# Designing a minibinder against dTDP-4-dehydrorhamnose 3,5-epimerase

An exposed beta strand poses a double chemical problem. A binder must replace the water around its backbone with well-aligned hydrogen bonds, while also accommodating the greasy, polar and charged side chains on either side. Here an 81-residue minibinder faces such a site on dTDP-4-dehydrorhamnose 3,5-epimerase from Cytophagales. All structures and effects on binding are a prediction model's judgments, with nothing measured.

Target sequence: MKKLDSFPGGAFLFESHHFEDERGIFLKVFNTDNSFLNDYTVRQINYVTSVEKHTLRGLHYQRDTNAESKIFRVISGAAQVAFVDVRTDSPTYLQASTVVLDNPKRAVAIPRGFATGYLTLTAHTVMLYLADNDYNVGAEAGLLWNDPKLNINWQIKNPILSEKDKGWSIVSN

Starting binder: RRRFDDPDDRAFLSLQIEFLESILPLLEALARTGSKVFTPTPYSPSVDDETGDLEFTLSTDPATIAGIREALRILRARRAQ

A model of the two together, with the target as the first chain:
Amino acid sequence: MKKLDSFPGGAFLFESHHFEDERGIFLKVFNTDNSFLNDYTVRQINYVTSVEKHTLRGLHYQRDTNAESKIFRVISGAAQVAFVDVRTDSPTYLQASTVVLDNPKRAVAIPRGFATGYLTLTAHTVMLYLADNDYNVGAEAGLLWNDPKLNINWQIKNPILSEKDKGWSIVSN
Amino acid sequence: RRRFDDPDDRAFLSLQIEFLESILPLLEALARTGSKVFTPTPYSPSVDDETGDLEFTLSTDPATIAGIREALRILRARRAQ
């Protein structure tokens, strides 16, 4: 596996080991024998489909000791992933970054203490994401996807969202 | 309720059904043997009523397995329309 890009606060884009020929692709989606995922403990493997393009999910995080790091991979289709540092004592607090995933060979790893979400850029998008902590509804929190203070440059201004994701608070102060 | 007249939407629906049909017996078999690989706090699989979007966590938890069965029922009903 090789790191392709890094983002403020410690997120990074990487390319997985793969082999491809006219029959298709072999892809090593996850393994612990590499140097930068060596200590990653998988607690969740999440499978999410979006029939419609321009579907937006997020931004989500879990508070305090329930914080989770995530690895996003688009298995089919394309998505713009966004992540925001919500660690209040971080030098990159409230900085947002985005990356487009349009190739199943690539994934983005996002540290604990980030709010995360994504916008699908194609119909029939399949997202696979890992988390290293358990889901805890009592610790669940979010940021509004288009909060002006975050300045996320989403490729689409009128995405499809759930009512829950429309209802997150803006960051004021 | 969303209509699946588009052949690409119908093909995608079929792929979702086939994926769940593949994993459900494996999860049930692992649960019978007491295997607890990826057994987080129970999280209910869902199919969105309007969009048909599928969401679930891979788990041998009984609630997850029951939720995958319900997701299959819903998706198969949509394919039949």

In the starting model, binder L54, F56 and L58 pair their backbones with target T49, Y47 and I45, while the binder's first helix lies alongside. Every swap is in the binder, and target residues are always marked as such.

## Trial 1

Loop residue T41 grazes target Y135, while strand residue L54 rests against target Y47 and T49 and hydrogen-bonds to the latter. What do T41F and L54Q do?

Prediction: Computed binding goes down sharply, and the model cannot place the binder reliably. A polar glutamine may suit leucine's packing site poorly, but the bulky phenylalanine could also be responsible.

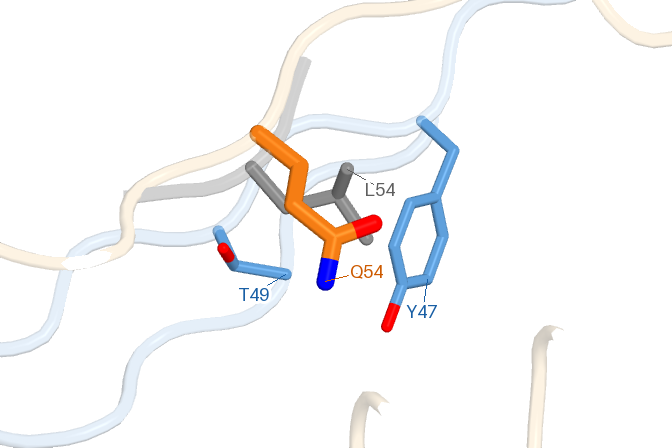
L54Q beside target Y47 and T49, with the old side chain gray, the new one orange and target residues blue. Dashes in these pictures mark polar contacts in a single prediction; only those that persist from model to model count as bonds in the text.

## Trial 2

P40, in the loop, brushes target R43 and D134, and E55, on the strand, forms a salt bridge with target R57. How do P40W and E55Q fare?

Prediction: The design is more likely to bind, by the model, and both swaps are kept. W40 spreads across target V42, R43, Q44 and I45, while F38 loses its contacts there. Q55 trades the salt bridge for packing against target V48. The broad indole ring plausibly buries more surface, though neither swap can take the credit alone.

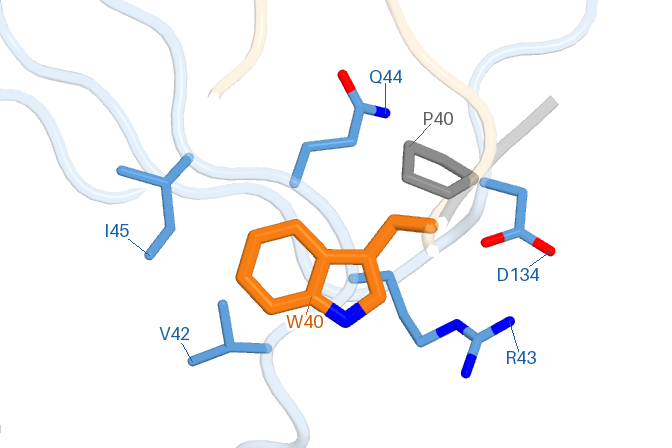
P40W with target V42, R43, Q44, I45 and D134.

## Trial 3

Helix residue Q16 hydrogen-bonds to target Y47 and touches target T49, while Q55 lies against target V48. What follows from Q16I and Q55E?

Prediction: By the model, binding is far less likely, and no dependable arrangement emerges. Isoleucine cannot supply glutamine's side-chain hydrogen bond, which may contribute alongside the restored charge at position 55.

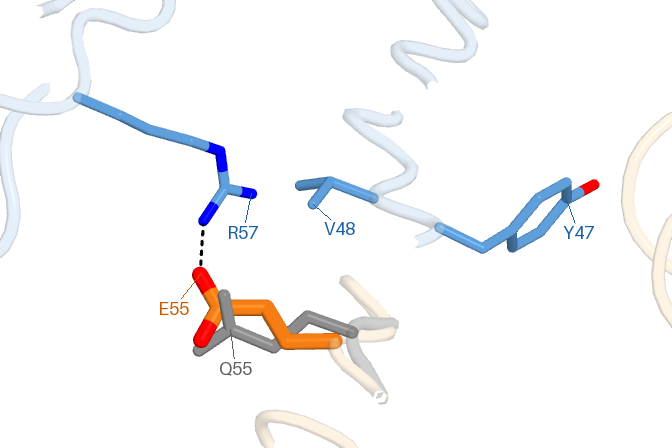
Q55E with target Y47, V48 and R57.

## Trial 4

F19 on the helix and F56 on the strand both press against target Y47, and F56 also pairs with its backbone. What happens with F19G and F56I?

Prediction: Computed binding goes down. I56 keeps both kinds of contact, but G19 makes no lasting one, and W40 loses target Q44. Removing the rings probably leaves target Y47 less covered, and glycine may also loosen the helix.

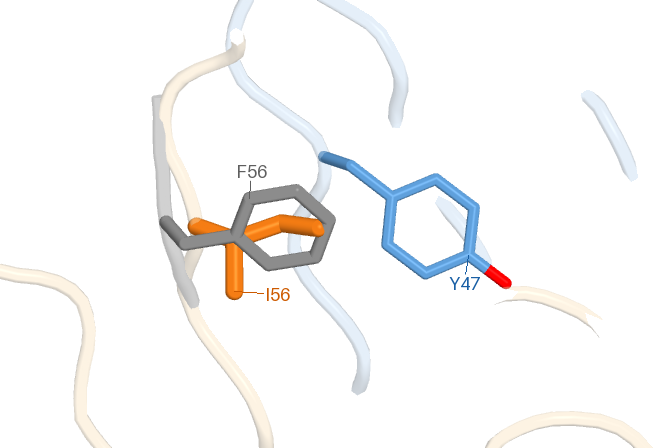
F56I beside target Y47.

## Trial 5

Q16 meets target Y47 and T49, and L58, just past the strand, holds target I45 through backbone and side chain. How does the design respond to Q16N and L58Y?

Prediction: It is much less likely to bind, by the model, which settles on no clear placement. Asparagine may be too short for glutamine's hydrogen bond, or tyrosine too large beside target I45.

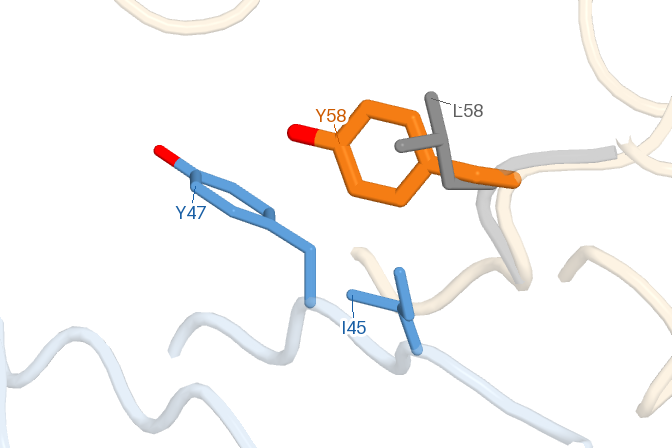
L58Y with target I45 and Y47.

## Trial 6

Helix residue F12 nestles among target T49, V51, H124 and V126, and W40 covers target V42 through I45. What comes of F12T and W40A?

Prediction: Computed binding goes down steeply, leaving no trustworthy complex to inspect. Both swaps replace a large ring with a small side chain, so lost packing is a reasonable guess, although their shares cannot be separated.

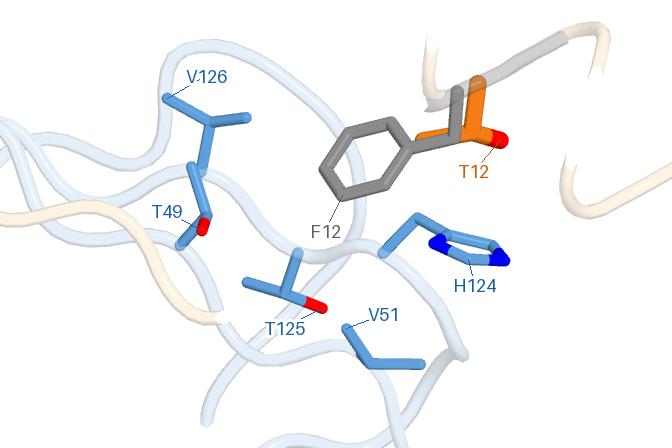
F12T among target T49, V51, H124, T125 and V126.

## Trial 7

The binder's loop residue Y43 leans on target Y135. What does Y43K do?

Prediction: Computed binding goes up, and K43 joins the best design so far. Lysine still lies against target Y135, as its long hydrocarbon stem allows, but it also brings a positive charge near target K164. The gain belongs to this swap, yet these contacts do not explain it.

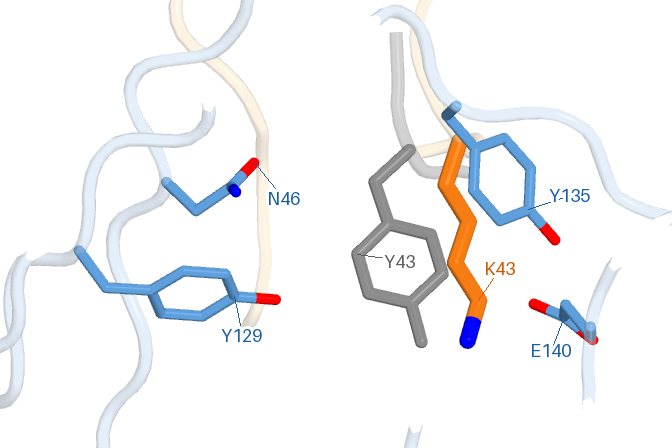
Y43K with target N46, Y129, Y135 and E140.

## Trial 8

Strand residue T57 touches target Q44 and hydrogen-bonds to target N46, L58 holds target I45, and terminal Q81 has no regular partner. What is the effect of T57A, L58I and Q81E?

Prediction: By the model, this design is more likely to bind, so all three carry forward. A57 only skims target I45 and N46, I58 preserves the backbone pairing and packing, and E81 stays unengaged. Elsewhere, F4 gains contact with target V51. Isoleucine's preference for extended backbones might help, but no swap is isolated.

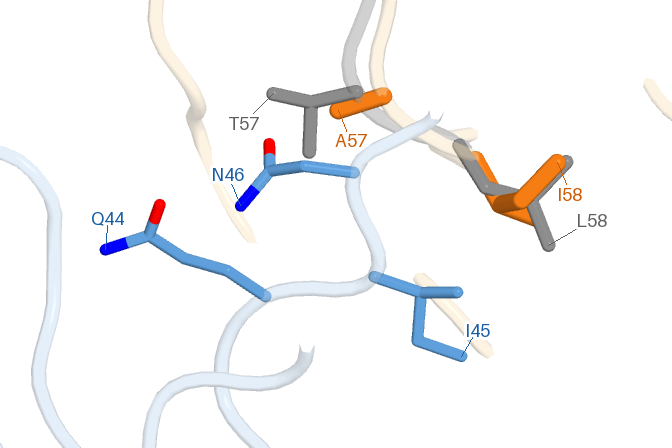
T57A and L58I with target Q44, I45 and N46.

## Trial 9

L54 sits against target Y47, and its backbone hydrogen-bonds to target T49. How does L54F fare?

Prediction: Computed binding goes down a long way. F54 keeps the hydrogen bonds and touches both target residues, but Q16 loses its packing against them. The larger ring seems to crowd out a neighbor, a reminder that adding hydrophobic bulk can cost contacts elsewhere.

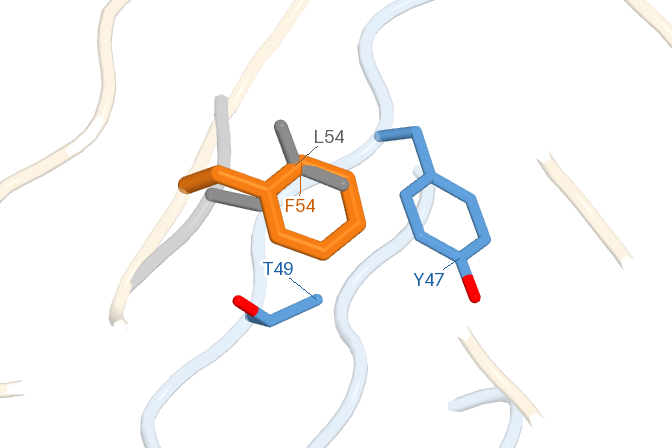
L54F beside target Y47 and T49.

## Trial 10

In the loop, S35 has no lasting target contact and T41 grazes target Y135, while on the strand Q55 meets target V48. What do S35I, T41P and Q55E bring?

Prediction: The binder is less likely to bind, by the model. The swapped positions keep much the same contacts, but W40 leaves target V42, Q44 and I45 for target D134, and F38 picks up target V42 and R43. Proline may be reshaping the loop.

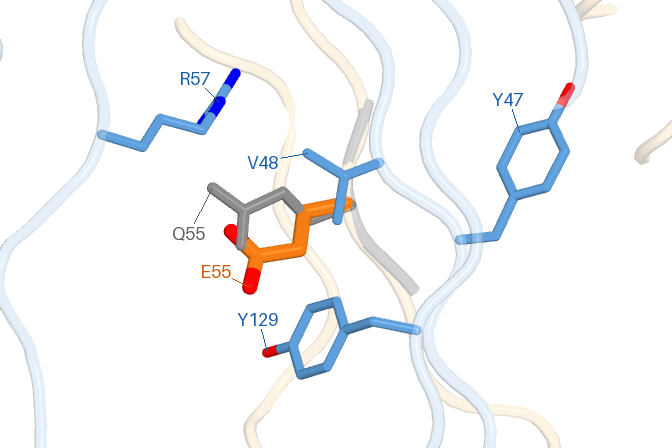
Q55E with target Y47, V48, R57 and Y129.

## Trial 11

W40 spans target V42 through I45, and Q55 rests on target V48. What happens with W40G and Q55E?

Prediction: Computed binding is about unchanged, and the swaps are not kept. G40 merely brushes target R43 and D134, and E55 stays against target V48. T41 now touches target D134 and makes backbone hydrogen bonds to target D134 and Y135. Glycine's flexibility may let the loop find another grip that offsets the missing ring.

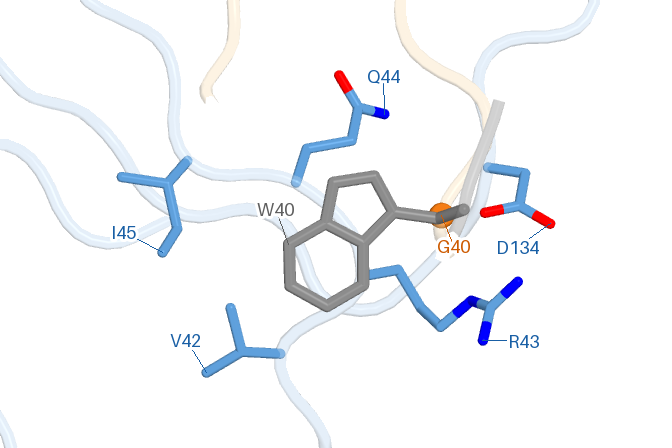
W40G with target V42, R43, Q44, I45 and D134.

## Trial 12

Near the N-terminus, R2 touches target V51 and forms a salt bridge with target E52. W40 covers target V42 through I45, and strand residue G52 skims target T49 and V51. What follows from R2Y, W40D and G52Q?

Prediction: Binding becomes far less likely, by the model. Y2 disengages, F4 and Q16 lose packing, and Q52 still only skims. D40 forms a salt bridge with target R43 but sits near the negative target D134. Repulsion and lost packing may outweigh new contacts from F38 and T41.

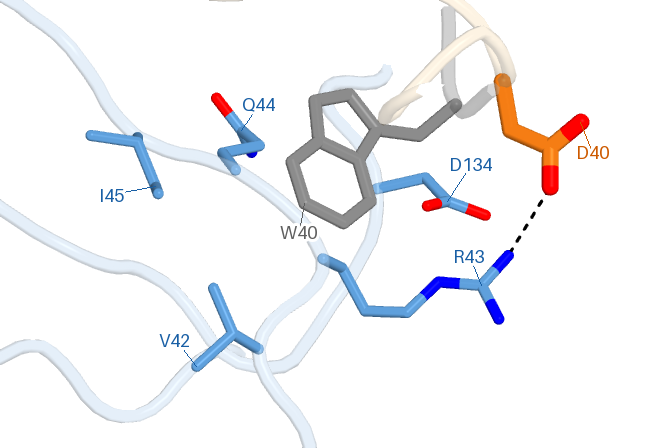
W40D with target V42, R43, Q44, I45 and D134.

## Trial 13

T41 lightly touches target Y135, and Q55 lies on target V48. What do T41P and Q55E do with S35 left in place?

Prediction: Computed binding goes down sharply. P41 still grazes target Y135 and E55 adds a salt bridge to target R57, but W40 again loses target V42, Q44 and I45, consistent with proline disturbing the loop. The contacts leave unclear why the drop exceeds that of trial 10.

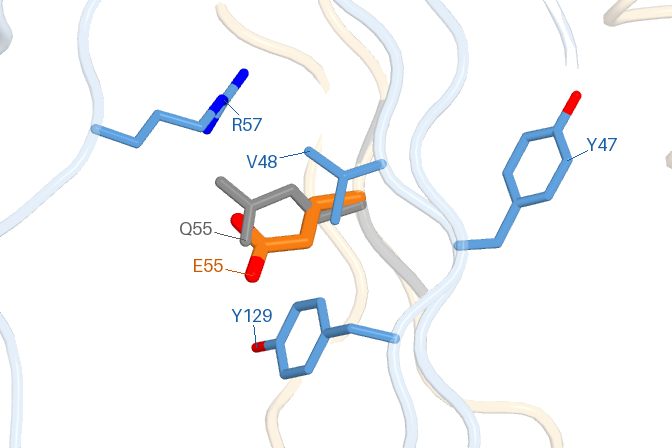
Q55E among target Y47, V48, R57 and Y129.

## Trial 14

R2 contacts target V51 and pairs its charge with target E52, while Q55 meets target V48. How do R2Y and Q55E fare?

Prediction: The model rates the design much less likely to bind. Y2 retains only target V51, and E55 bridges to target R57. F4, Q16 and W40 each lose some packing, though F38 gains target V42. Losing the positive partner for target E52 may be part of the cost.

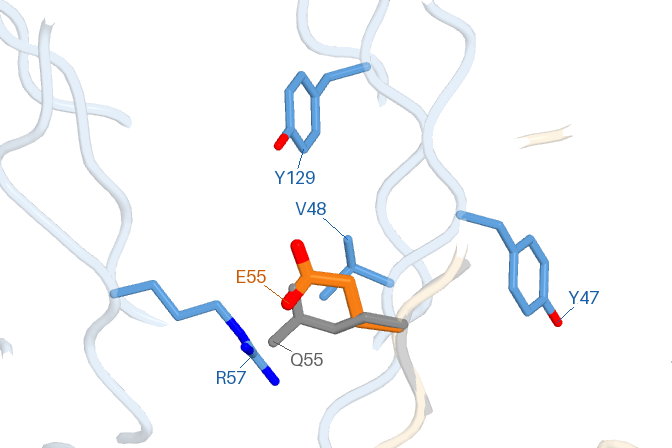
Q55E near target Y47, V48, R57 and Y129.

## Trial 15

F19 reaches from the helix to target Y47. What does F19Y, which adds just a hydroxyl group, change?

Prediction: Computed binding goes down, although Y19 still rests against target Y47. The contacts show no cause, but the hydroxyl may be shielded from water without finding a hydrogen-bond partner.

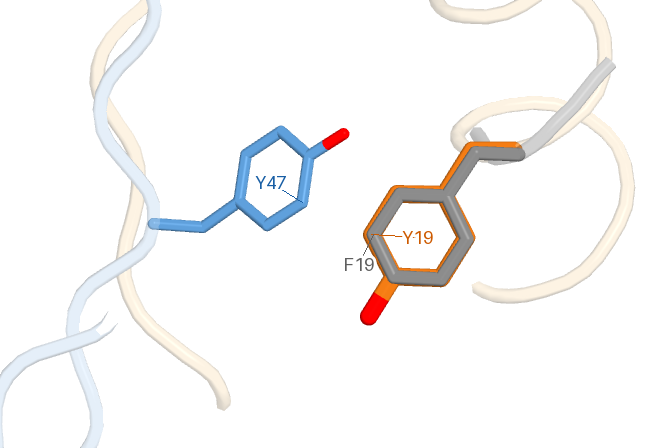
F19Y beside target Y47.

## Trial 16

Q16 and L54 both engage target Y47 and T49 through packing and hydrogen bonds, and T41 grazes target Y135. What comes of Q16F, T41I and L54M?

Prediction: The design is far less likely to bind, by the model, and its position on the target is uncertain. Every trial replacing Q16 has ended this way, which suggests its length and polar tip matter, though it never changes alone.

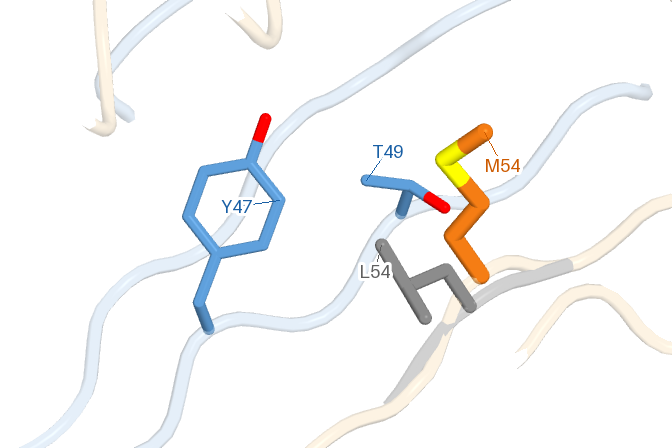
L54M beside target Y47 and T49.

## Trial 17

Helix residue L15 and loop residue V37 make no consistent target contact, while Q55 touches target V48. What is the effect of L15E, V37L and Q55E?

Prediction: Computed binding goes down greatly. E15 and L37 remain unengaged and E55 bridges to target R57, but Q16 loses packing against target Y47 and T49, as does R2 against target E52. A charge at position 15 might disturb how the helix sits within the binder.

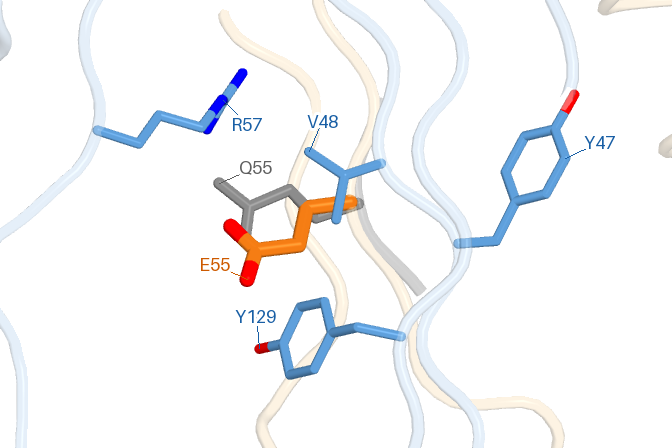
Q55E alongside target Y47, V48, R57 and Y129.

## Trial 18

Helix residue D9 hydrogen-bonds to target H124. Strand residue D53 touches target T49 and S50, hydrogen-bonds to the backbone of target V51 and forms a salt bridge with target R57. What do D9Y and D53L do?

Prediction: By the model, binding is much less likely, with no reliable complex. Leucine cannot reproduce aspartate's polar bonds and tyrosine may not fit beside target H124, so either could contribute.

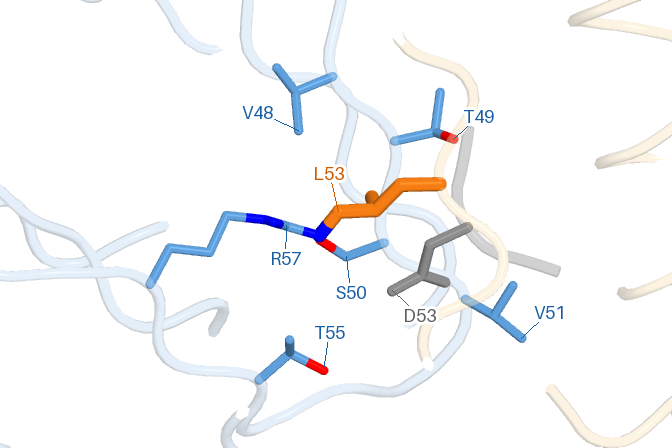
D53L with target V48, T49, S50, V51, T55 and R57.

## What this target wants from a binder

The best design overall comes from trial 8. It carries P40W, Y43K, E55Q, T57A, L58I and Q81E, has a confidently predicted interface, and is far more likely to bind than the start, by the model.

Final binder: RRRFDDPDDRAFLSLQIEFLESILPLLEALARTGSKVFTWTPKSPSVDDETGDLQFAISTDPATIAGIREALRILRARRAE

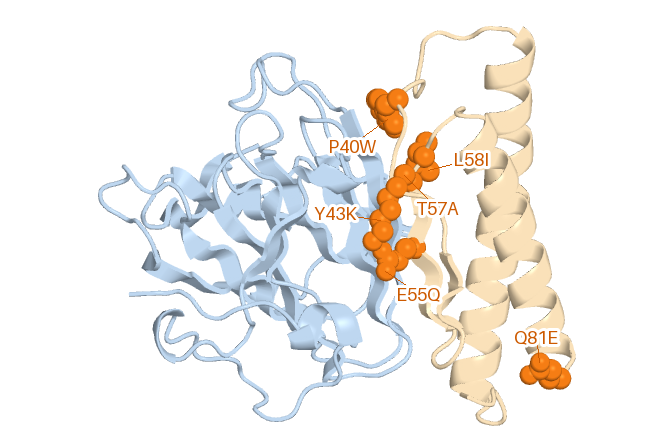
The final complex, with the target pale blue, the binder pale orange and side chains that differ from the start as orange spheres.

The predictions favor backbone pairing from binder positions 54, 56 and 58 to target T49, Y47 and I45, with nonpolar side chains of the right size. Around target Y47, single swaps show a preference for leucine over phenylalanine at 54 and phenylalanine over tyrosine at 19. Combined swaps suggest, less firmly, keeping aromatic F12 and F56, hydrogen-bonding Q16, acidic D9 and D53, and positive R2.

In the loop, the predictions favor lysine over tyrosine at 43. Tryptophan at 40 covers target V42 through I45, although a glycine variant with different loop contacts does about as well. Glutamine is the safer choice at 55: glutamate is never tested alone, but its salt bridge to target R57 accompanies no gain in computed binding.

The changes to avoid, by the model, are extra bulk at 54, a hydroxyl at 19 and, more tentatively, proline at 41, negative charge at 15 or 40, and greasy replacements for Q16 or D53.